Interviewer: The target is a DUF6033 family protein from Campylobacter: MSIKAMGNIGSEKLYVSENAYNFAKSQNFEKTGKNELLMDLSSKFSNLKIGIGTQPGGQGHGNVAISPRILQKMANDPAEREKYEALLYDLNELKPLTHDWFGGKIVASGTIINDDGSVSGWSIGQSGDAKEQKSATQKLLEELEKLQEKRRLEKQKEKNKDNLLDVKI

The starting binder is: MRLILRFTEDIEIDVDISILPPGQYLQIETVVPDPNGRVRVVVYVFPESPDEAVVIVEYFPEGGEDPDVEVEVEVVRRQ

The predicted pose of the binder on its target:
Amino acid sequence: MSIKAMGNIGSEKLYVSENAYNFAKSQNFEKTGKNELLMDLSSKFSNLKIGIGTQPGGQGHGNVAISPRILQKMANDPAEREKYEALLYDLNELKPLTHDWFGGKIVASGTIINDDGSVSGWSIGQSGDAKEQKSATQKLLEELEKLQEKRRLEKQKEKNKDNLLDVKI
Amino acid sequence: MRLILRFTEDIEIDVDISILPPGQYLQIETVVPDPNGRVRVVVYVFPESPDEAVVIVEYFPEGGEDPDVEVEVEVVRRQ
């Protein structure tokens, strides 16, 4: 499956499927109103639950929150709408994961189009057996350690610059 | 919870985890720009450990789907 560059959203290049690219390029978007646009998007992308906002949340899969600023930008600018509709096309076709890579069941997921145009994904998972003594954090760290060791053995020849993470809560 | 991730520019993630039931966790993922490709940042937050986040950083070549660079993992505690 090939991917296509679709311009930028925020400060990031947008890559979409060939089908999404062709879909978006075949449209003749015109300026519209924000409310009319939202109704059209919801009708067009029927697997998605599209709302206005920038926070994770929602039931089940297919949740999409679009910042009011970006929704207005799409309504006013067909070129911007083209890019985001290509993204929404791929999200509408996406089969949601039922489990994460370390065994937790994914009970909800969604996508956020932020004020700056960037895109974030979220999911809410549930640990397996409720009687399990290990914390979800500890289980995640154990599985990550296995993954990192496996990747280290496979990629010993490759050299990468380290990025130092400084995270404050 | 507010997380500030330091890359070429600071990235701030603000998450309200107060409504997550026990036994559930929130994962948030975003892609950030990098001069040599893409960086995907994945943050896991668990309500049982509200002072902690697990941050996973994956480096991808431009246009690629599979990471072919080192994955960095850090457990960060609230200060």

Designer: None of these binders has been made or tested, so structures and outcomes alike are predictions.

Interviewer: If we introduce P33R+F46N+E58Q, should we expect the binder to improve?

Designer: No, expect a large decline. Originally, loop residue P33 touches target S11, strand residue F46 lies against target A136, T137 and L140, and E58 has no stable partner. Afterward there is no reliable pose to interpret, and no single swap can be blamed.

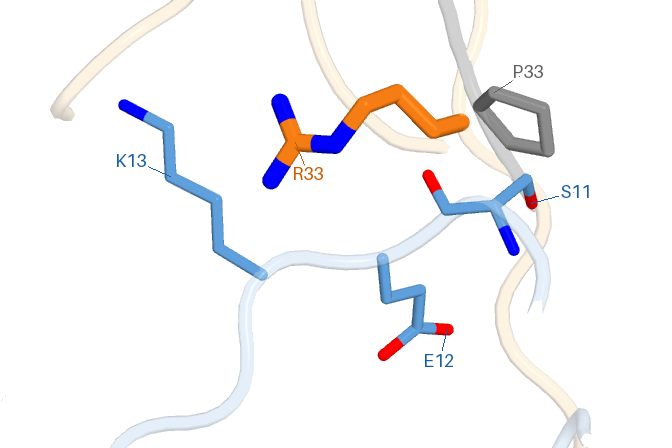
P33R beside target S11, E12 and K13, with the old side chain gray, the new one orange and target residues blue. Dashes in these pictures mark polar contacts in a single prediction; the discussion ignores those that don't recur across predictions.

Interviewer: I4L: keep or toss?

Designer: Either, as predicted binding is about the same. This first-strand position only grazes target K168, and leucine has no lasting contact. The starting design remains the current lead.

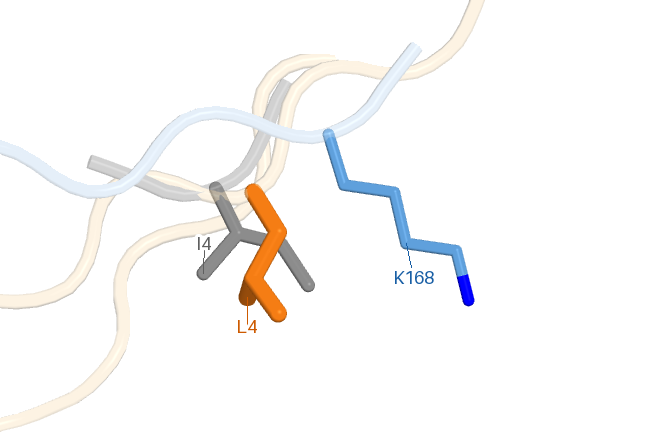
I4L near target K168.

Interviewer: Does S49L compromise binding?

Designer: No, it is predicted to match the current lead. Serine, on the fourth strand, brushes target T137, and the larger leucine rests against it. The added contact brings no clear benefit, so serine stays.

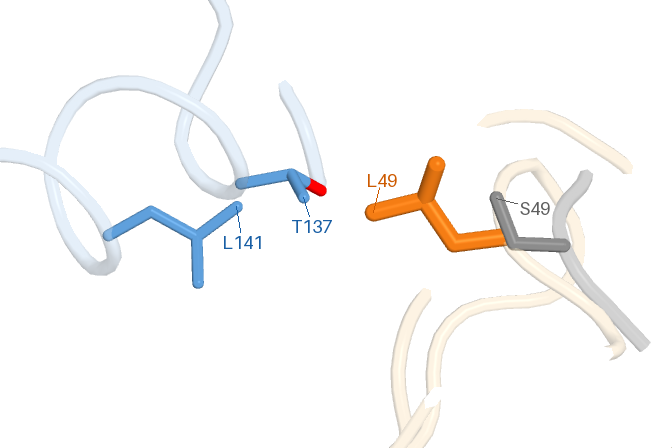
S49L with target T137 and L141.

Interviewer: Would you expect I4E+R6K+V57I to loosen the hold?

Designer: No, the modelled hold is about unchanged. The binder loses R6's potentially repulsive approach to target K168, but also I4's light touch there and V57's contact with target L165. The pose moves, and none of the new residues finds a regular partner. These swaps are dropped.

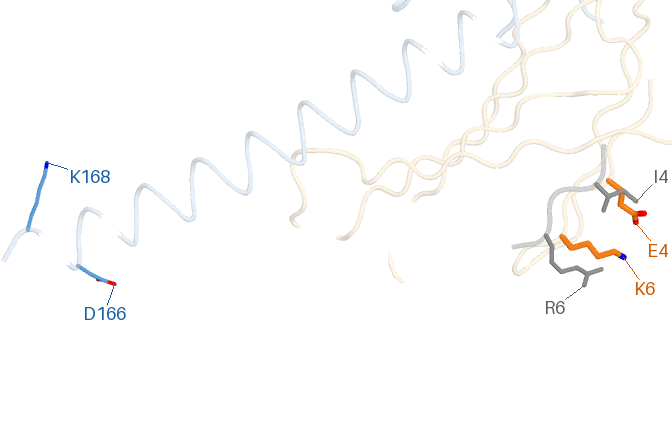
R6K and I4E with target D166 and K168.

Interviewer: Should we expect F46A to improve the binder?

Designer: No, expect no meaningful change. The ring covers target A136, T137 and L140, whereas alanine only skims A136. That helical contact seems dispensable, although the current lead retains F46.

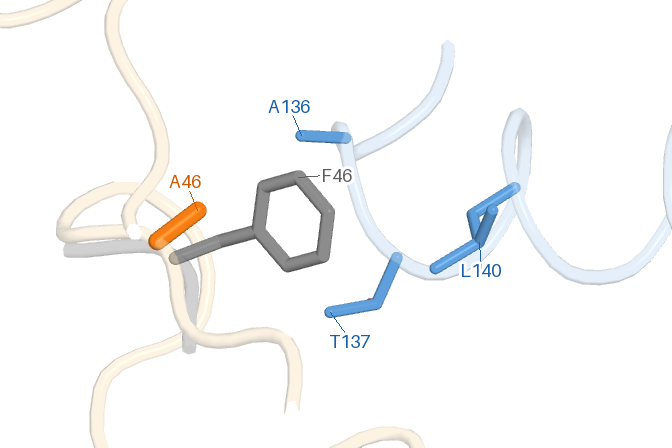
F46A with target A136, T137 and L140.

Interviewer: Keep or toss V31H+S49N+E70Y?

Designer: Either; computed binding hardly differs, so the current lead stands. Histidine inherits valine's contact with target E12, asparagine stays marginal near target T137, and loop position 70 has no persistent partner before or after.

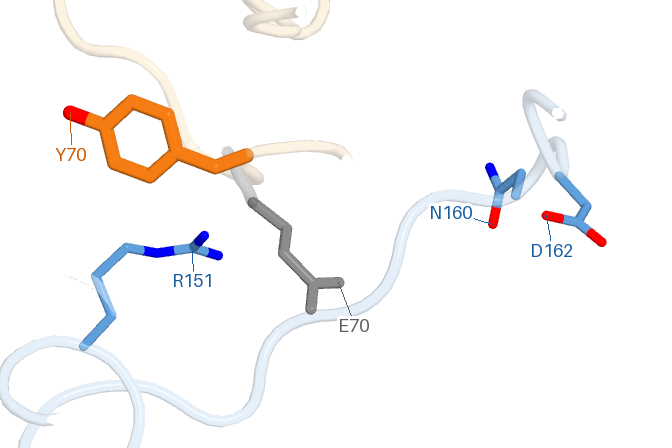
E70Y with target R151, N160 and D162.

Interviewer: Does I17L compromise binding in the next round?

Designer: No, it is a predicted improvement and becomes the current lead. Neither side chain at this loop position holds on to the target, but binder I13 now meets target P56. Leucine may help settle the neighboring strand, though the contacts don't establish that.

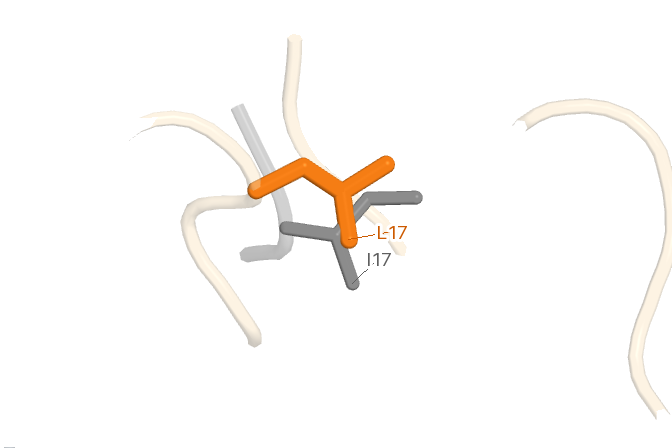
I17L, with no target residue close enough to draw.

Interviewer: Would you expect Q24D to loosen the hold?

Designer: No, the predicted hold is similar. Glutamine, on the third strand, touches target I124 and Q126, while the shorter aspartate keeps only I124. Binder R6 gains a salt bridge to target D166, yet there is no net advantage, and Q24 stays.

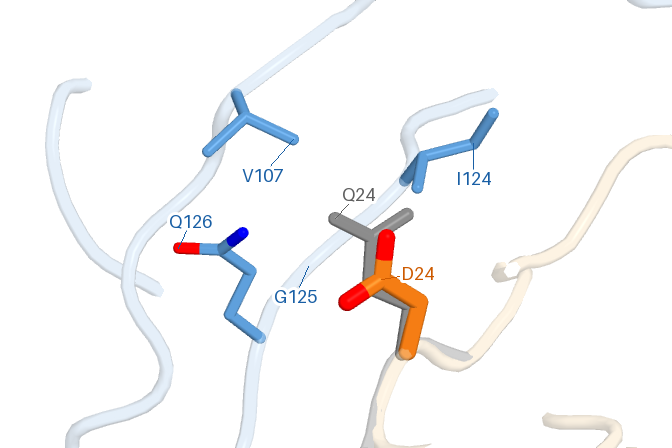
Q24D with target V107, I124, G125 and Q126.

Interviewer: If we introduce I28S+E72V+R77W, should we expect an improvement?

Designer: No, expect a steep decline. Third-strand I28 lightly touches target P56, G121 and W122, and serine loses P56. Position 72 gains contact with target I169, while position 77 gives up its faint one. The pose shifts and binder I13 leaves target P56. Losing hydrophobic bulk at 28 is a plausible cause, but this round doesn't isolate it.

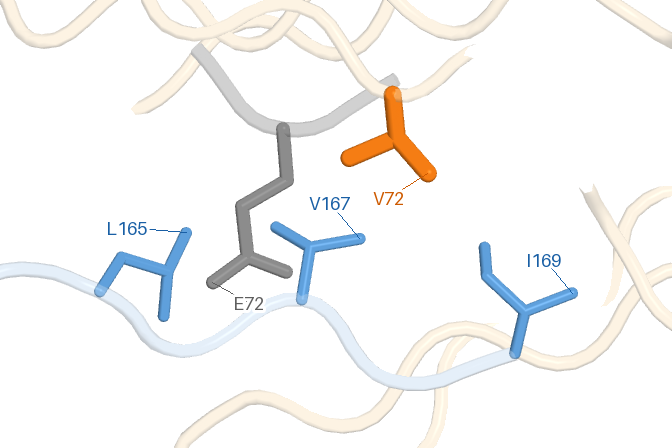
E72V with target L165, V167 and I169.

Interviewer: I56V: keep or toss?

Designer: Keep; predicted binding improves, making this the current lead. The fifth-strand side chain, one carbon smaller, trades target L144 for L140. Binder V54 also meets target T137, and binder R38 forms a salt bridge with target E12. Valine may let the sheet sit more comfortably against the helix.

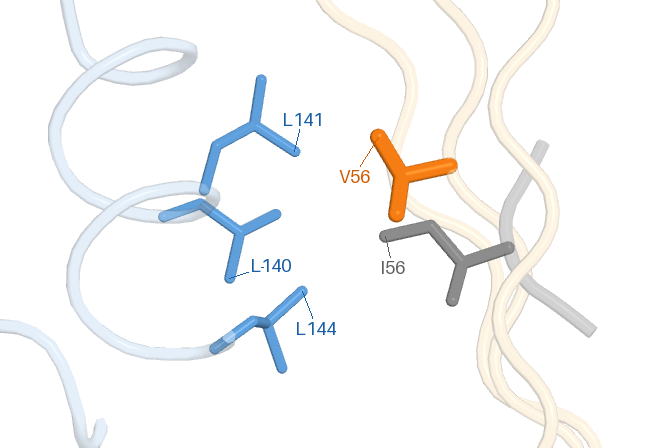
I56V with target L140, L141 and L144, the old binder laid onto the new pose.

Interviewer: Does P33L compromise binding?

Designer: Yes, severely, according to the prediction. Proline has no consistent target contact in the current lead, whereas leucine reaches target S11 and E12. However, binder R38 no longer lies against target E12, and binder V54 leaves target T137. Proline's rigid ring probably shapes this loop, which would also fit the first round.

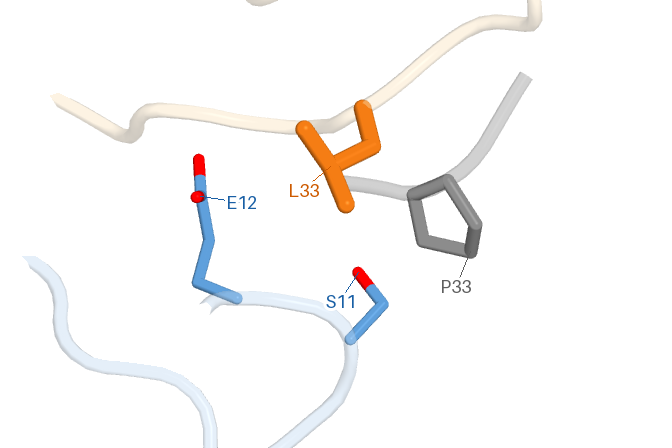
P33L with target S11 and E12.

Interviewer: Would you expect Q27N to loosen the hold?

Designer: Yes, the modelled hold loosens greatly. Both residues make a backbone hydrogen bond with target S123, but binder D14 loses target Q55, and binder E48 loses its hydrogen bond to target T137. This third-strand position may need a longer side chain, though its own contacts don't explain the drop.

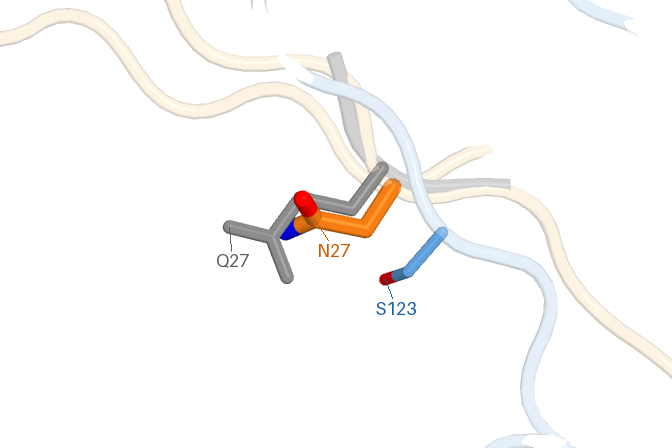
Q27N with target S123.

Interviewer: Should we expect I28N to improve the binder?

Designer: No, expect a large decline. Like isoleucine, asparagine only brushes target P56 and S120 through W122, adding a faint touch on I112. But the pose moves, and binder I13 loses target P56 and I112. As with the serine variant, a polar residue seems a poor support for this hydrophobic cluster.

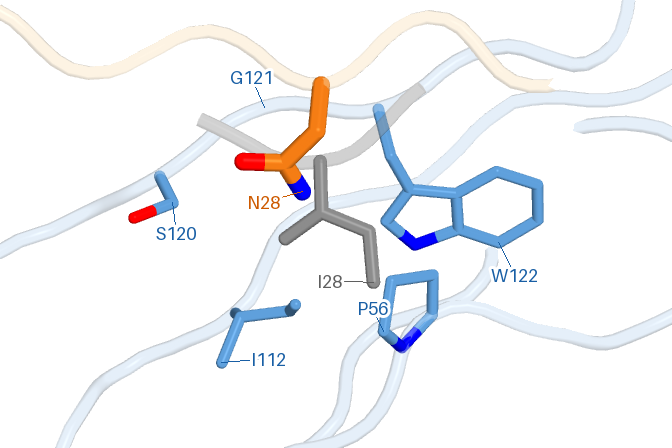
I28N with target P56, I112, S120, G121 and W122.

Interviewer: Keep or toss L20R+E48N+V73D?

Designer: Toss; predicted binding is far worse. Arginine preserves the loop's contact with target I124, but puts a charge beside a hydrophobic residue. Asparagine loses E48's hydrogen bond to target T137, and aspartate loses V73's slight contact with target L141. The pose shifts, and any of the swaps could be responsible.

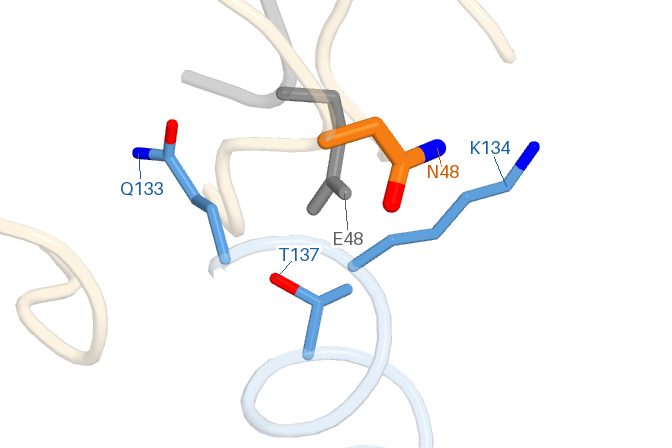
E48N with target Q133, K134 and T137.

Interviewer: Does I11Q+E12V+Q27K compromise binding?

Designer: No, it improves predicted binding and becomes the current lead. On the second strand, glutamine exchanges I11's contact with target D116 for N114 and a hydrogen bond to S118. Position 12 goes from grazing target T54 to hydrogen bonding with it through the backbone. K27 keeps the backbone bond to target S123 and adds a salt bridge to target D100. Binder D10 also pairs with target R69 and the backbone of D115. The polar partners look better matched, but credit belongs to the set.

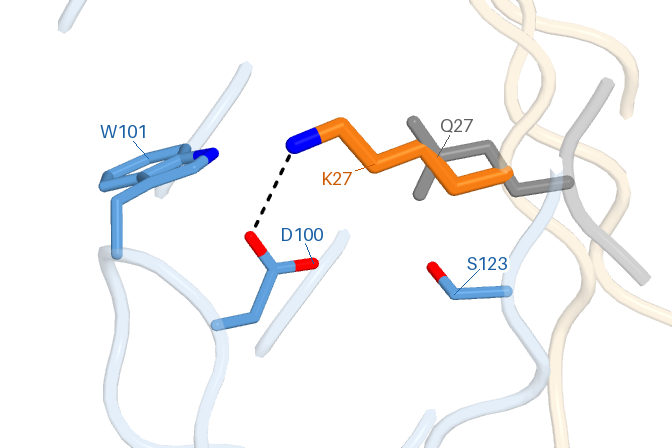
Q27K with target D100, W101 and S123.

Interviewer: Would you expect Y59D to loosen the hold?

Designer: No, the computed hold is about the same, and Y59 stays. Aspartate gives up the fifth strand's tyrosine contact with target L164. The salt bridge from binder K27 to target D100 also disappears, suggesting that neither interaction is essential.

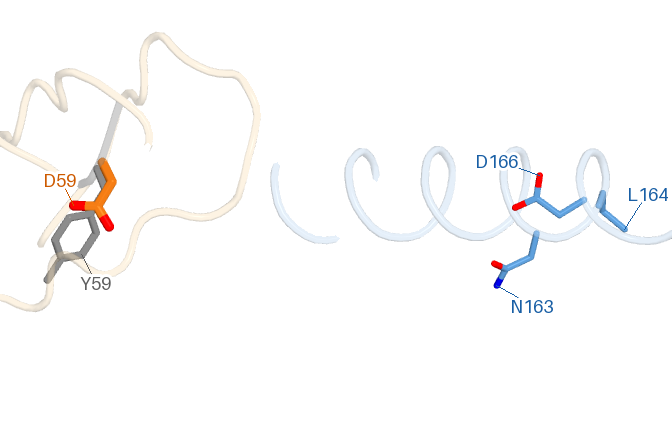
Y59D with target N163, L164 and D166.

Interviewer: If we introduce L26A+V57Q+E72I, should we expect an improvement?

Designer: No, expect a decline. Third-strand L26 nestles against target P56 and W122, while alanine merely skims target S123 and I124. Position 57 loses weak contacts with target L164 and L165, and 72 stays unengaged. The pose shifts, breaking binder D10's bonds to target R69 and D115. Removing leucine's bulk is a likely cause, though it isn't isolated.

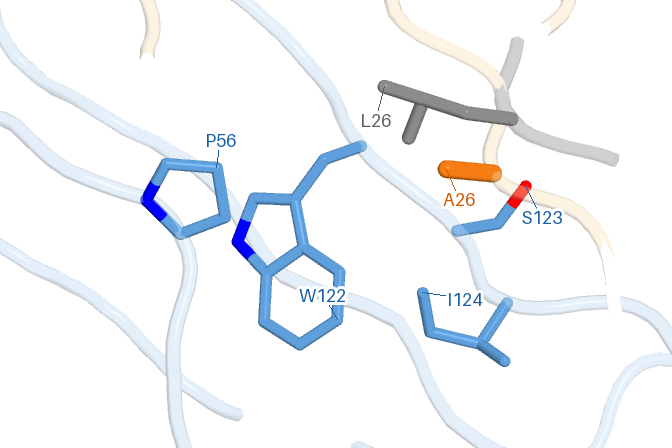
L26A with target P56, W122, S123 and I124.

Interviewer: Which design comes out best?

Designer: The one carrying I11Q+E12V+I17L+Q27K+I56V, predicted to bind far better than the start, with a confidently modelled interface. Its sequence is: MRLILRFTEDQVIDVDLSILPPGQYLKIETVVPDPNGRVRVVVYVFPESPDEAVVVVEYFPEGGEDPDVEVEVEVVRRQ

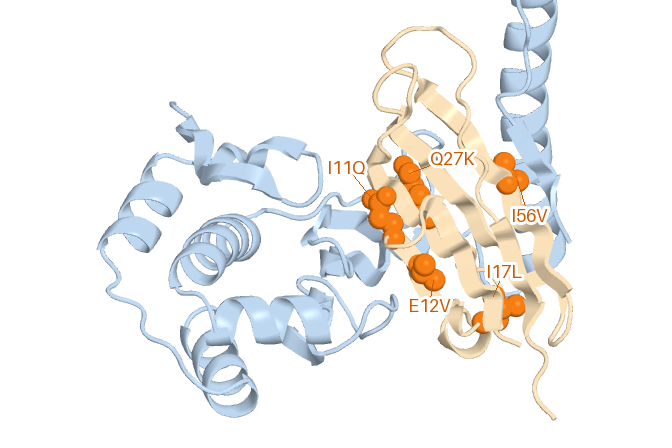
The final complex, with the target pale blue, the binder pale orange and side chains that differ from the start as orange spheres.

Interviewer: What does this target want from a binder?

Designer: The predictions favor a strand paired along its edge, with backbone bonds from binder G23, Y25, K27 and E29 to target S127, G125, S123 and G121. Beside it, hydrophobic binder residues I13, V15, I19, L20 and L26 cover the patch formed by target P56, I112, W122 and I124. Binder Y25 and Y44 lay aromatic rings against target F102 and hydrogen bond to target D100 and W101, respectively.

Around that core, the models favor complementary polar groups on the binder: D10 for target R69, Q11 for target S118, R38 for target E12, and a long side chain at 27, near target D100. They also prefer leucine at binder position 17 and valine at 56, while positions 4, 24, 46, 49 and 59 tolerate the swaps tried.

The predictions argue against shortening binder residue 27 to asparagine, making I28 polar or replacing P33, and less certainly against trimming L26. A residue with little direct target contact can still matter greatly to the modelled fit.